# Building a Nanobody Against a Fungal Reductase, One Variant at a Time

The nanobody in this post covers a patch made of two helices, neighboring strands and the loops between them. One side offers Ile39, Ser40, Ala43 and the acidic Glu46. The middle is a strand edge, Thr52 to Ser55. The far side pairs small Ala69 and Ala70 with acidic Glu73 and Asp74. The target is a putative NADPH-dependent 1-acyldihydroxyacetone phosphate reductase from leotiomyceta, possibly one domain of it.

Structures and outcomes here are computed, not measured: a structure prediction model proposes each complex, and its scoring of the interface decides each effect on binding.

Target sequence: MAAKQTVLITGCSTGGIGHALALEFQARGLHVFATARSISKMASLEGLPDVTLLSLDVTSEASIAAAVAAVSEDASTGGKLDYLVNNAGGQTLGPLLDFDLKQARDMFEVNVFGAIAAVQAFAPLLIEAKGFVVNLTSITALMYPPWMGE

Starting nanobody: QVQLVESGGGLVQAGGSLRLSCAASGRTISDYSMGWFRQAQGKEREFVATISGSSGRTYYTNSVKGRFTISRDDATNTVYLQMNSLKPEDTAIYYCAAAEFTSLRLFRSERLIQYWGQGTQVTVSS

Folding the sequences together gives this model.
């Protein structure tokens, strides 16, 4: 039988797109590493078959390293990562002209630098699996993973 | 950061019971899988039990199934290990452990455990 493919999704708090994607990937037969800054924000995903909840703060190098270790050492999936979905991001509801610069910088820390850091840290696993990066953040259309367009 | 302090260890006769407590501080235990490992003299530290996230799923190593019960109290930020029908083979230092994931199989890997208590001695006399 073919080994189950794996996906890690950042930003899977209940009520968001990442949470909905976790449910969809699970229903399609992937093993899902669903992540958020707090596991308790993903409680509705807990107990689902083939879903592993991980704490992940994409602005924290140590948090990212711990998530990489958990994925790479999961013998039941072979330590593979076939898809990384960068979905974590802060977005303030409201007109853009009302954002202050601190809110903009905080959004960039997650949506831009956090996404880059996650790709860099998971790259060895993604390259080995010939995997893919999917970017769902509002500014990620300007960012490409290093192996795209090669 | 979560800090873990165990209590409730001691000397007990075979067939007796003890309840270990693990008081957590710094962060709520609802953000962690919590569990217990133990280390007998001259042996490697081994997994005993885990209670996963806020869902309350529990998993036990085979040698303690039916005798030990892990539970959590989020209001007091405390995890318990109720140990019944104790055997001399249960003699060990018991460590509280916490990890930021919900997988039983990952929790069995000592290397992935992020937070440890200092341990409490349990001695079961024959």
């Amino acid at each position: 039988m073919a080994a189950k493919q794996t996906v890690l999704i950042t930003g899977c708090s209940t009520g968001g797109i990442g949470h909905a994607l976790a449910l969809e990937f699970q229903a399609r037969g992937l093993h899902v590493f669903a992540t958020a800054r707090s596991i308790s924000k993903m409680a509705s995903l807990e107990g689902l078959p083939d879903v592993t909840l991980l704490s992940l703060d994409v602005t924290s190098e140590a948090s990212i390293a711990a998530a990489v270790a958990a994925v790479s050492e999961d013998a039941s999936t072979g330590g593979k990562l076939d898809y990384l979905v960068n979905n974590a991001g802060g977005q303030t509801l409201g007109p853009l002209l009302d954002f202050d610069l601190k809110q903009a910088r905080d959004m960039f820390e997650v949506n831009v630098f956090g996404a880059i850091a996650a790709v860099q840290a998971f790259a060895p696993l993604l390259i080995e699996a010939k995997g893919f990066v999917v970017n769902l953040t509002s500014i990620t259309a300007l960012m490409y993973p290093p192996w795209m367009g090669e | 950061q979560v800090q873990l302090v165990e209590s409730g260890g001691g000397l007990v006769q075979a067939g007796g019971s003890l309840r270990l407590s693990c008081a957590a501080s710094g962060r709520t235990i609802s953000d962690y899988s919590m569990g217990w490992f133990r280390q007998a003299q001259g042996k490697e530290r081994e997994f005993v039990a885990t209670i996963s996230g806020s869902s309350g799923r529990t998993y036990y190593t085979n040698s303690v199934k039916g005798r030990f019960t892990i539970s959590r109290d989020d209001a007091t930020n405390t995890v318990y290990l109720q140990m019944n029908s104790l055997k001399p083979e249960d003699t060990a230092i018991y460590y509280c452990a916490a990890a930021e994931f919900t997988s039983l199989r990952l929790f069995r890997s000592e290397r992935l455990i992020q937070y440890w208590g200092q341990g409490t001695q349990v001695t079961v006399s024959s």

In the starting model, CDR1 and CDR2 meet the Ser40 to Glu46 side, while the long CDR3 runs along the strand and reaches the second helix. This design is the first parent.

## Phe101→Leu and Arg108→Gln

Problem: In CDR3, Phe101 rests on the target's Leu54, and Arg108 has no steady target contact. Can both become smaller?

Solution: With Phe101→Leu and Arg108→Gln, predicted affinity falls sharply, and the parent stays. The model finds no reliable placement for the variant, so there are no new contacts to compare. Leucine is still nonpolar, so the contacts alone don't explain the size of the drop.

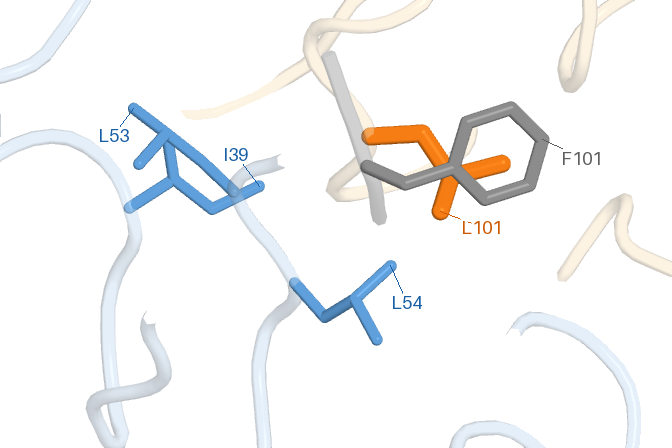
Phe101→Leu, with target residues Ile39, Leu53 and Leu54. Each close-up shows one of several predicted models, with close polar atoms joined by dashes; a bond that most other predictions lack is treated as absent in the text.

## Ser30→Gly and Gly53→Pro

Problem: Ser30 in CDR1 lies lightly against the target's Ser40, and Gly53 in CDR2 grazes Glu46. What does a swap of loop residues do here?

Solution: Ser30→Gly and Gly53→Pro send computed binding up by a large margin, and this variant becomes the parent. Pro53 now packs against Ile39 and Glu46, Gly30 touches Ser40 as lightly as before, and Leu106 gains contact with Ala70. Proline probably helps by giving Ile39 a nonpolar partner, though the two substitutions were tested together.

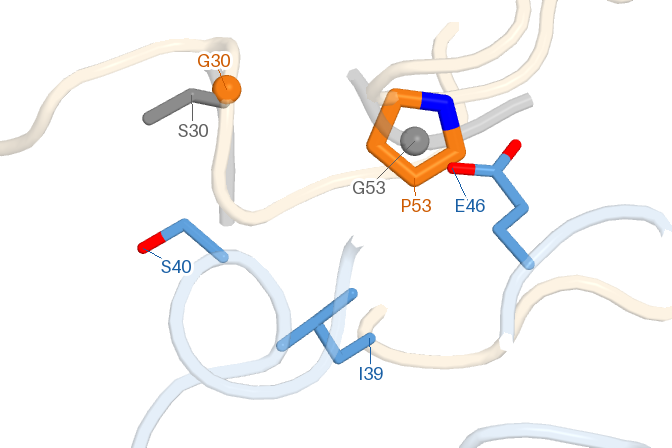
Gly53→Pro and Ser30→Gly, with target residues Ile39, Ser40 and Glu46.

## Pro53→Gly, Ser55→Gly and Thr102→Gln

Problem: Ser55 in CDR2 hydrogen-bonds to Glu46, and Thr102 in CDR3 pairs with Leu53 backbone to backbone. How do they fare as glycine and glutamine, with Pro53 back to glycine?

Solution: The variant with Pro53→Gly, Ser55→Gly and Thr102→Gln underperforms the parent in silico, which is kept. Gly53 loses Ile39, and Gly55 loses every steady contact. Gln102 keeps the backbone pairing and reaches Ile39, but gives up Glu46 and its side chain's bond to the Leu53 backbone. Arg105 gains a bond to Thr52, while Leu106 leaves Ala70. The likeliest reason is that two glycines leave too little side chain in CDR2.

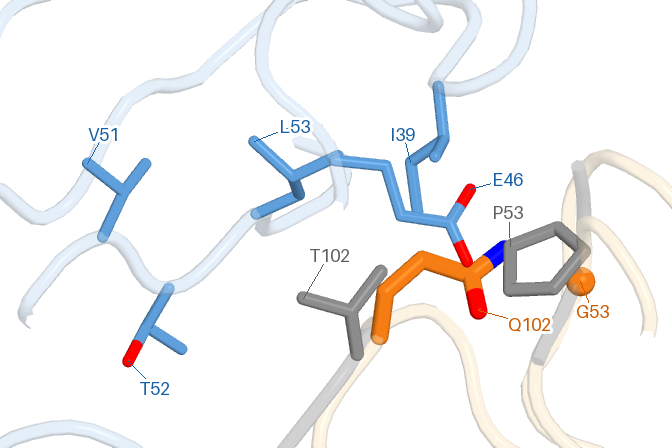
Thr102→Gln and Pro53→Gly, with target residues Ile39, Glu46, Val51, Thr52 and Leu53.

## Arg27→Asp, Asp31→Leu and Phe101→Trp

Problem: Asp31 in CDR1 hydrogen-bonds to Ser38 and Ser40, and nearby Arg27 only brushes Arg37. Could a different charge pattern work, with a larger ring at 101?

Solution: For Arg27→Asp, Asp31→Leu and Phe101→Trp together, the predicted effect is strongly negative, and the parent stays. The variant has no trustworthy pose. Leucine cannot make Asp31's side-chain hydrogen bonds, a plausible part of the loss, but three substitutions share the blame.

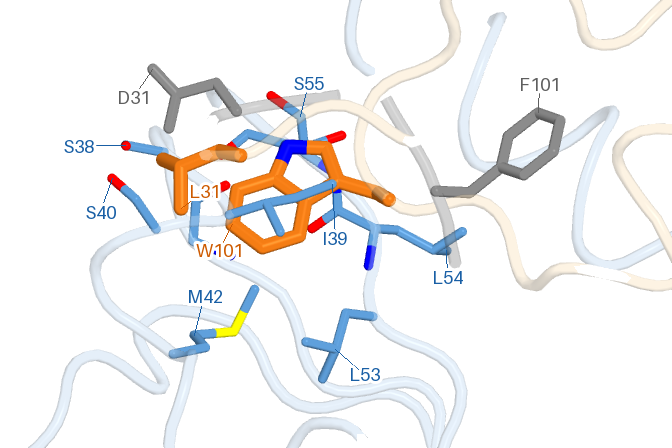
Phe101→Trp and Asp31→Leu, laid onto the parent's pose, with target residues including Ser38, Ile39, Ser40 and Leu54.

## Gly30→Ser, Phe101→Leu and Glu110→Ala

Problem: Does position 101 need an aromatic ring over Leu54, when Gly30 returns to serine and Glu110, a CDR3 residue without steady contacts, becomes alanine?

Solution: Gly30→Ser, Phe101→Leu and Glu110→Ala leave predicted affinity about level, so the parent is kept. Leu101 lightly touches Ile39, Leu53 and Leu54. Asp31 gains a bond to the Ile39 backbone, while Pro53 loses its packing there. Positions 30 and 110 look much as before. Leucine is probably nonpolar enough for this spot.

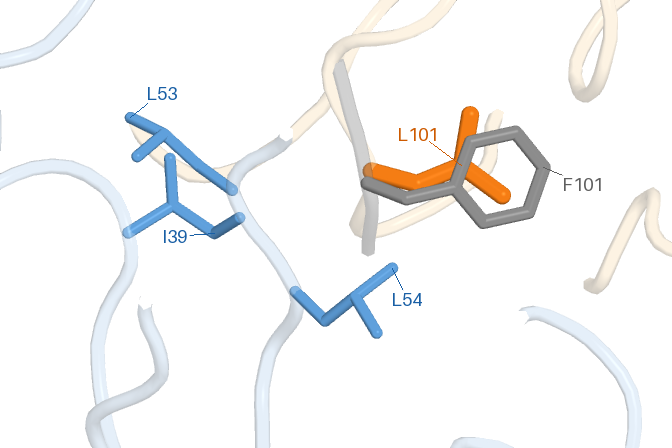
Phe101→Leu, with target residues Ile39, Leu53 and Leu54.

## Pro53→Gly and Thr102→Tyr

Problem: Thr102 packs between Glu46 and Leu53. Is there room for a tyrosine, with Pro53 again replaced by glycine?

Solution: Computed binding drops steeply with Pro53→Gly and Thr102→Tyr, and the parent remains. The model no longer places the binder with confidence. Tyrosine is much larger than threonine and may crowd the strand, while the glycine gives up proline's nonpolar surface; the test doesn't separate the two.

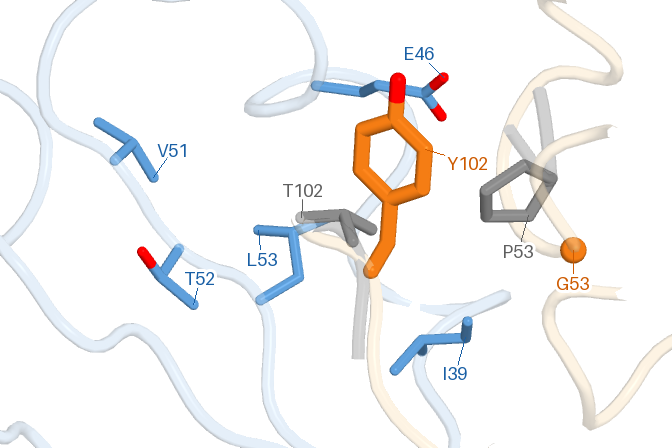
Thr102→Tyr and Pro53→Gly, with target residues Ile39, Glu46, Val51, Thr52 and Leu53.

## Gly30→Ser, Phe101→Tyr and Leu112→Lys

Problem: Leu112, late in CDR3, packs on Ala69, Ala70 and Glu73. Might a lysine use the nearby acid, alongside Gly30→Ser and Phe101→Tyr?

Solution: The variant with all three substitutions underperforms badly in silico, and the parent is retained. Its interface is not resolved. Lysine puts a charge where leucine met two alanines, which may outweigh any attraction to Glu73, but Tyr101 could contribute too.

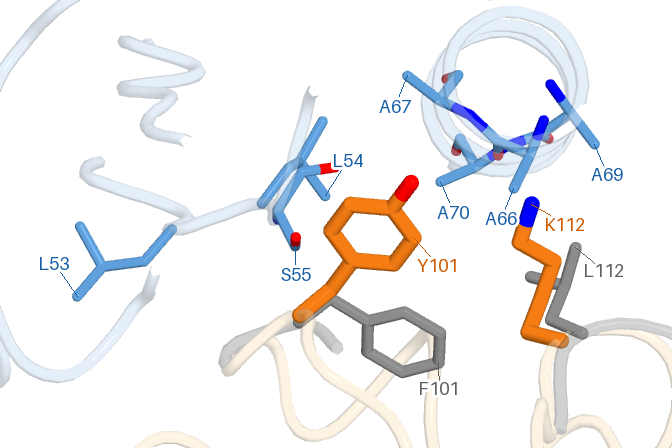
Leu112→Lys and Phe101→Tyr, laid onto the parent's pose, with target residues including Leu54, Ala69 and Ala70.

## Ser54→Arg, Ser55→Lys and Phe101→Val

Problem: Ser54 and Ser55 both hydrogen-bond to Glu46, and Ser54 also packs on Ala43. Would positive side chains suit this acid better, with valine at 101?

Solution: Ser54→Arg, Ser55→Lys and Phe101→Val bring a large fall in predicted affinity, and the parent holds. No dependable pose emerges. Since charge alone should favor Glu46, the added bulk is a likelier problem, though the culprit can't be singled out.

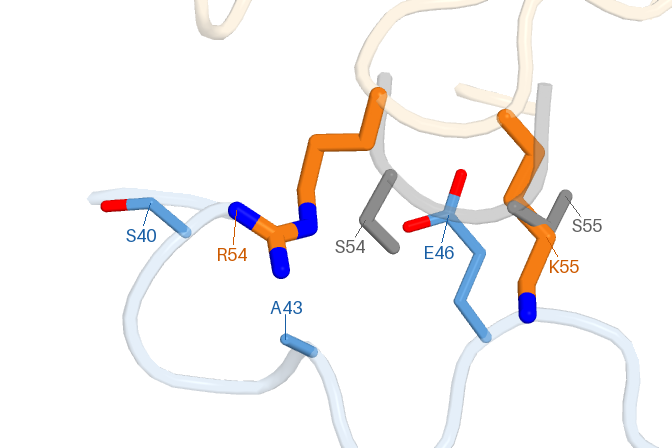
Ser54→Arg and Ser55→Lys, with target residues Ser40, Ala43 and Glu46.

## Arg105→Tyr and Leu106→Tyr

Problem: In CDR3, Arg105 forms a salt bridge with Asp74 and bonds to Ser76, while Leu106 packs on Ala70 and Asp74. Can two tyrosines stand in?

Solution: With Arg105→Tyr and Leu106→Tyr, computed binding goes far down, and the parent stays. The predicted complex is too uncertain to read. A neutral tyrosine cannot replace the salt bridge to Asp74, probably a real cost, although Leu106 changed as well.

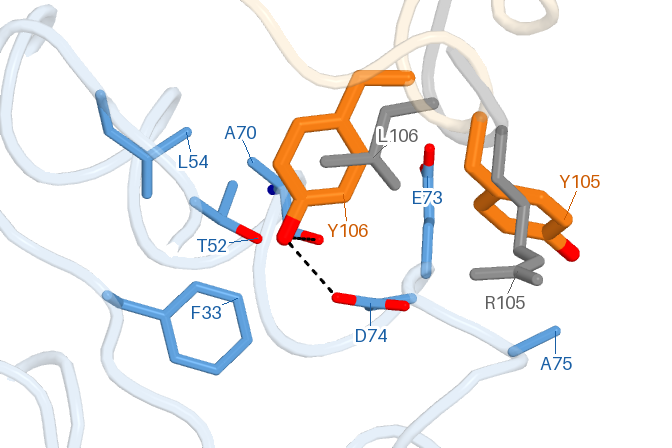
Leu106→Tyr and Arg105→Tyr, with target residues including Ala70, Glu73 and Asp74.

## Ser52→Arg and Phe101→Ile

Problem: Ser52 in CDR2 makes a hydrogen bond to Glu46. Is an arginine a better partner, with isoleucine at 101?

Solution: The predicted effect of Ser52→Arg and Phe101→Ile is heavily negative, so the parent is unchanged. The model gives no firm placement. Opposite charge is not enough here; arginine may simply be too large for serine's place, but the isoleucine clouds the reading.

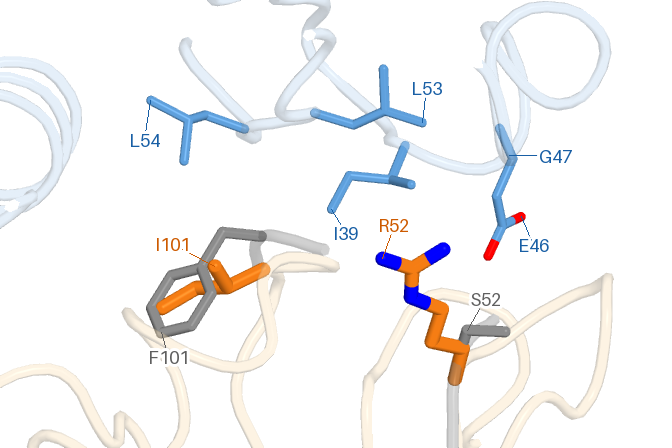
Phe101→Ile and Ser52→Arg, with target residues Ile39, Glu46, Gly47, Leu53 and Leu54.

## Phe101→Leu and Thr102→Val

Problem: Thr102's side chain bonds to the Leu53 backbone. What if that polar group is traded for valine, with leucine at 101?

Solution: Phe101→Leu and Thr102→Val outperform the parent in silico, and this variant takes its place. Val102 keeps the backbone pairing with Leu53 and the packing on Leu53 and Glu46, losing only the side-chain bond. Leu101 lightly touches Ile39, Leu53 and Leu54. Asp31 gains the Ile39 backbone, while Pro53 loses Ile39 and Glu100 loses one bond to Ser55. Valine's nonpolar side chain probably suits Leu53, though the pair was tested together.

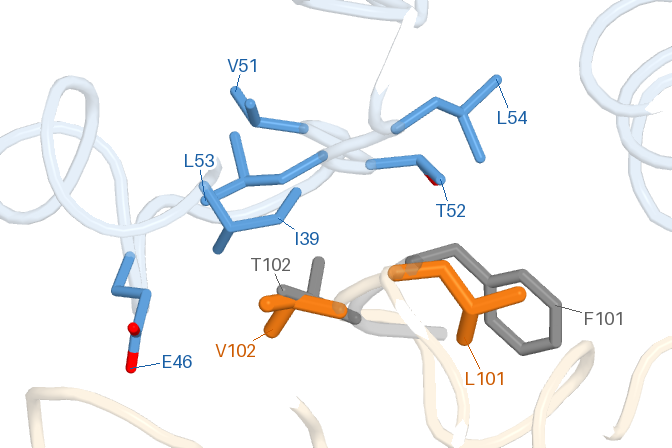
Thr102→Val and Phe101→Leu, with target residues Ile39, Glu46, Val51, Thr52, Leu53 and Leu54.

## Asp31→Glu and Ser54→Arg

Problem: Asp31 now bonds to Ser38, Ser40 and the Ile39 backbone. Can a longer acid do the same, with arginine at 54?

Solution: Predicted affinity falls a long way with Asp31→Glu and Ser54→Arg, and the parent is kept. The variant's pose can't be trusted. Glutamate keeps the charge, so its extra length, arginine's bulk at 54, or both may be at fault.

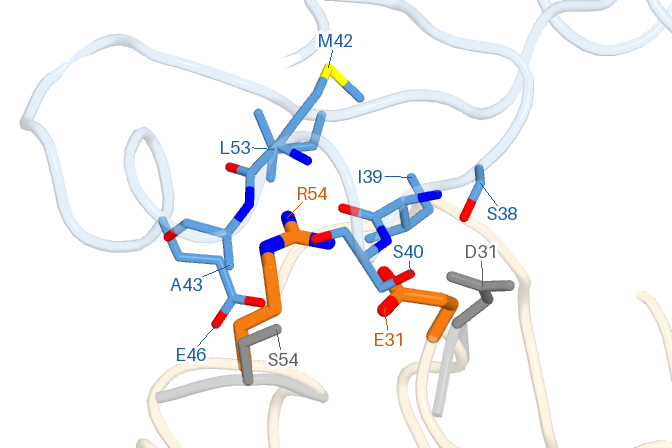
Ser54→Arg and Asp31→Glu, laid onto the parent's pose, with target residues including Ser38, Ser40, Ala43 and Glu46.

## Tyr32→Phe, Ser55→Arg and Ser109→Lys

Problem: Ser55 sits by Glu46, and Ser109 in CDR3 hydrogen-bonds to Glu73. Do basic side chains fit, with phenylalanine at the non-contacting CDR1 position 32?

Solution: Tyr32→Phe, Ser55→Arg and Ser109→Lys raise computed binding, and the variant becomes the parent. Arg55 still packs on Glu46 and bonds to it through its own backbone, while its side chain reaches the Ala43 backbone. Lys109 packs on Glu73 and bonds to its backbone, and Leu106 also gains Glu73. Positive charge beside two acids is a reasonable explanation, but credit is shared.

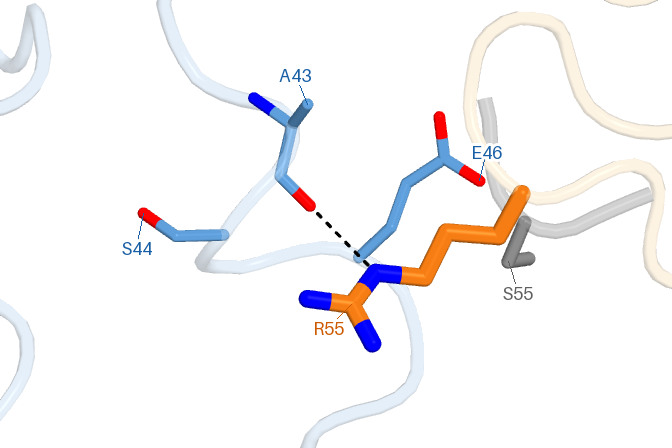
Ser55→Arg, with target residues Ala43, Ser44 and Glu46.

## Asp31→Gln and Leu106→Phe

Problem: Leu106 packs on Ala70, Glu73 and Asp74. Is there space for a ring, with a neutral glutamine at 31?

Solution: The variant carrying Asp31→Gln and Leu106→Phe does far worse by prediction, leaving the parent in place. Its binding mode is unresolved. Glutamine lacks Asp31's charge and phenylalanine is bulkier than leucine; either could matter.

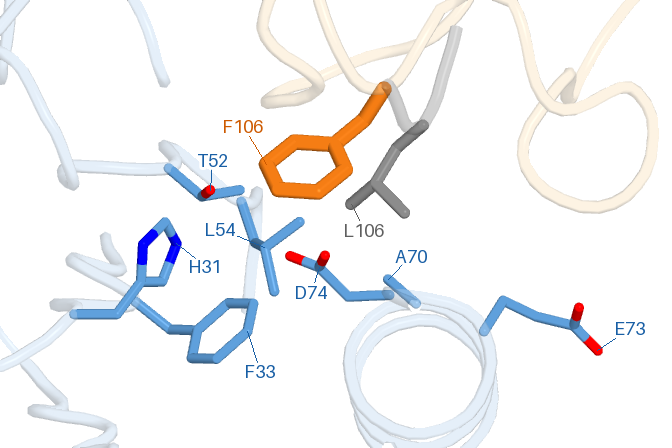
Leu106→Phe, laid onto the parent's pose, with target residues including Ala70, Glu73 and Asp74.

## Val102→Gln and Lys109→Arg

Problem: Are Val102 and Lys109 replaceable by a polar glutamine and another basic residue?

Solution: Val102→Gln and Lys109→Arg cut predicted affinity severely, and the parent survives. The model offers no secure pose. Glutamine is a polar substitute beside Leu53, a likely drawback; arginine keeps the positive charge, so charge doesn't explain any loss at 109.

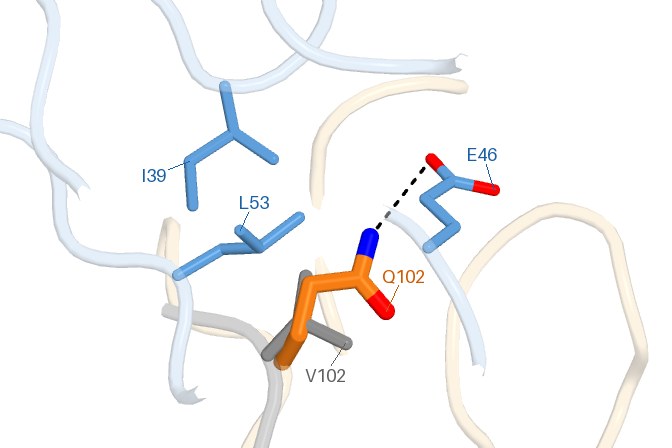
Val102→Gln, with target residues Ile39, Glu46 and Leu53.

## Arg55→Trp and Leu112→Met

Problem: Does position 55 need its charge, and position 112 its leucine?

Solution: Arg55→Trp and Leu112→Met make almost no difference to computed binding, so the parent is retained. Trp55 keeps the bonds to Glu46 and the Ala43 backbone and adds packing on Gly47, and Ser52 now packs on Glu46. Met112 holds Ala69, Ala70 and Glu73 as leucine did, probably because both are nonpolar.

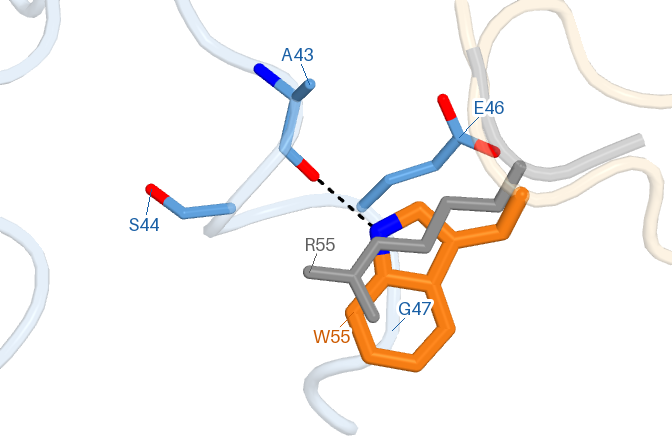
Arg55→Trp, with target residues Ala43, Ser44, Glu46 and Gly47.

## Gly56→Asp and Glu100→Lys

Problem: Gly56 in CDR2 skims Glu46, and Glu100 in CDR3 pairs with Ser55 backbone to backbone. What happens when both change charge?

Solution: With Gly56→Asp and Glu100→Lys, the predicted effect is sharply negative, and the parent stays. No confident complex forms in the model. Asp56 puts a negative charge near Glu46, a plausible source of repulsion, but Lys100 may weigh just as much.

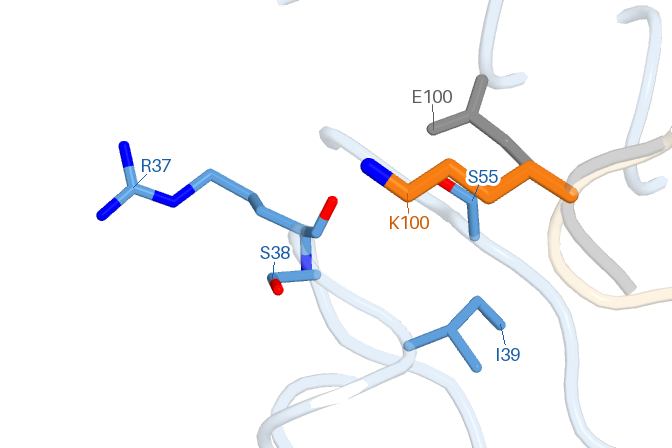
Glu100→Lys, laid onto the parent's pose, with target residues Arg37, Ser38, Ile39 and Ser55.

## Ser52→Tyr, Ser103→Tyr and Lys109→Arg

Problem: Ser52 bonds to Glu46, and Ser103 in CDR3 packs on Thr52. Can these small residues become tyrosines, with arginine at 109?

Solution: Ser52→Tyr, Ser103→Tyr and Lys109→Arg underperform by a wide margin in silico, and the parent stands. The pose is again unreliable. Two large rings in place of serines probably crowd the interface, though Arg109 is a third suspect.

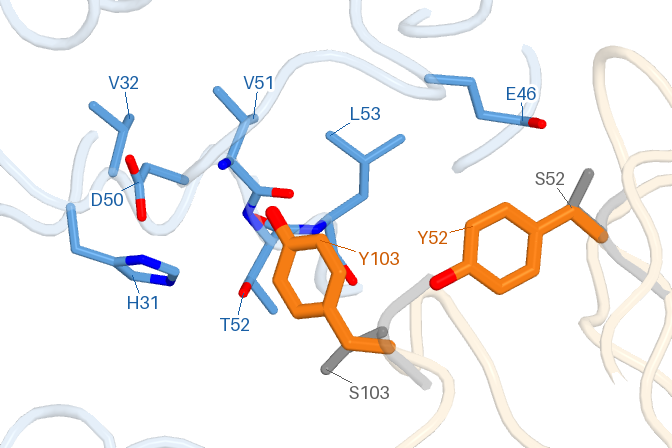
Ser103→Tyr and Ser52→Tyr, laid onto the parent's pose, with target residues including Glu46, Thr52 and Leu53.

## The best design

The overall best is the parent from Tyr32→Phe, Ser55→Arg and Ser109→Lys, which also carries Ser30→Gly, Gly53→Pro, Phe101→Leu and Thr102→Val. Its predicted affinity is far above the starting nanobody's.

Final nanobody: QVQLVESGGGLVQAGGSLRLSCAASGRTIGDFSMGWFRQAQGKEREFVATISPSRGRTYYTNSVKGRFTISRDDATNTVYLQMNSLKPEDTAIYYCAAAELVSLRLFRKERLIQYWGQGTQVTVSS

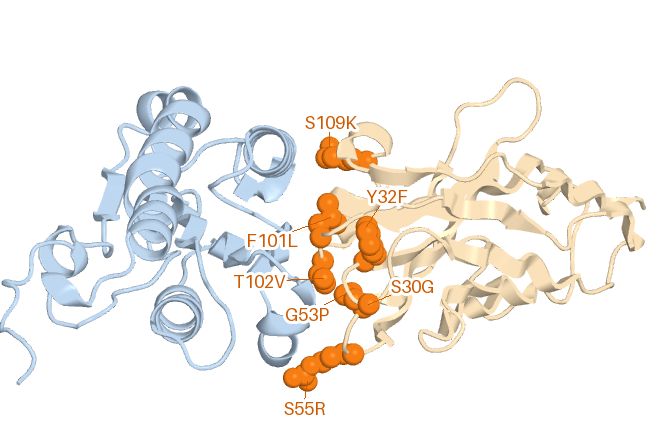
The whole final complex, target pale blue and binder pale orange, with side chains that differ from the start as orange spheres.

## What this target wants from a binder

The predictions favor an acid of aspartate's length at binder position 31, facing Ser38 to Ser40: leucine, glutamate and glutamine all appear in failed variants, though never alone. In CDR2 they favor proline at 53 and small serines at 52 and 54, near Glu46. Position 55 is more forgiving, since arginine and tryptophan score alike, but glycine loses its contacts.

Along the strand, nonpolar residues do best. Leucine and phenylalanine look interchangeable at 101, and valine leads at 102, where both glutamine variants do worse. Glu100 and Ser103 are best left alone on present evidence.

At the second helix, the model favors Arg105 facing Asp74, Leu106 against Ala70, and leucine or methionine at 112. Lys109 sits well by Glu73, while both variants with arginine there fail alongside other changes. Arg111, which forms a salt bridge with Glu73, was never varied.

The things to avoid are bulk in place of the small CDR2 serines, charge at 112, and added negative charge near Glu46. Most of these warnings come from combined substitutions, so single changes would be the clearest next test.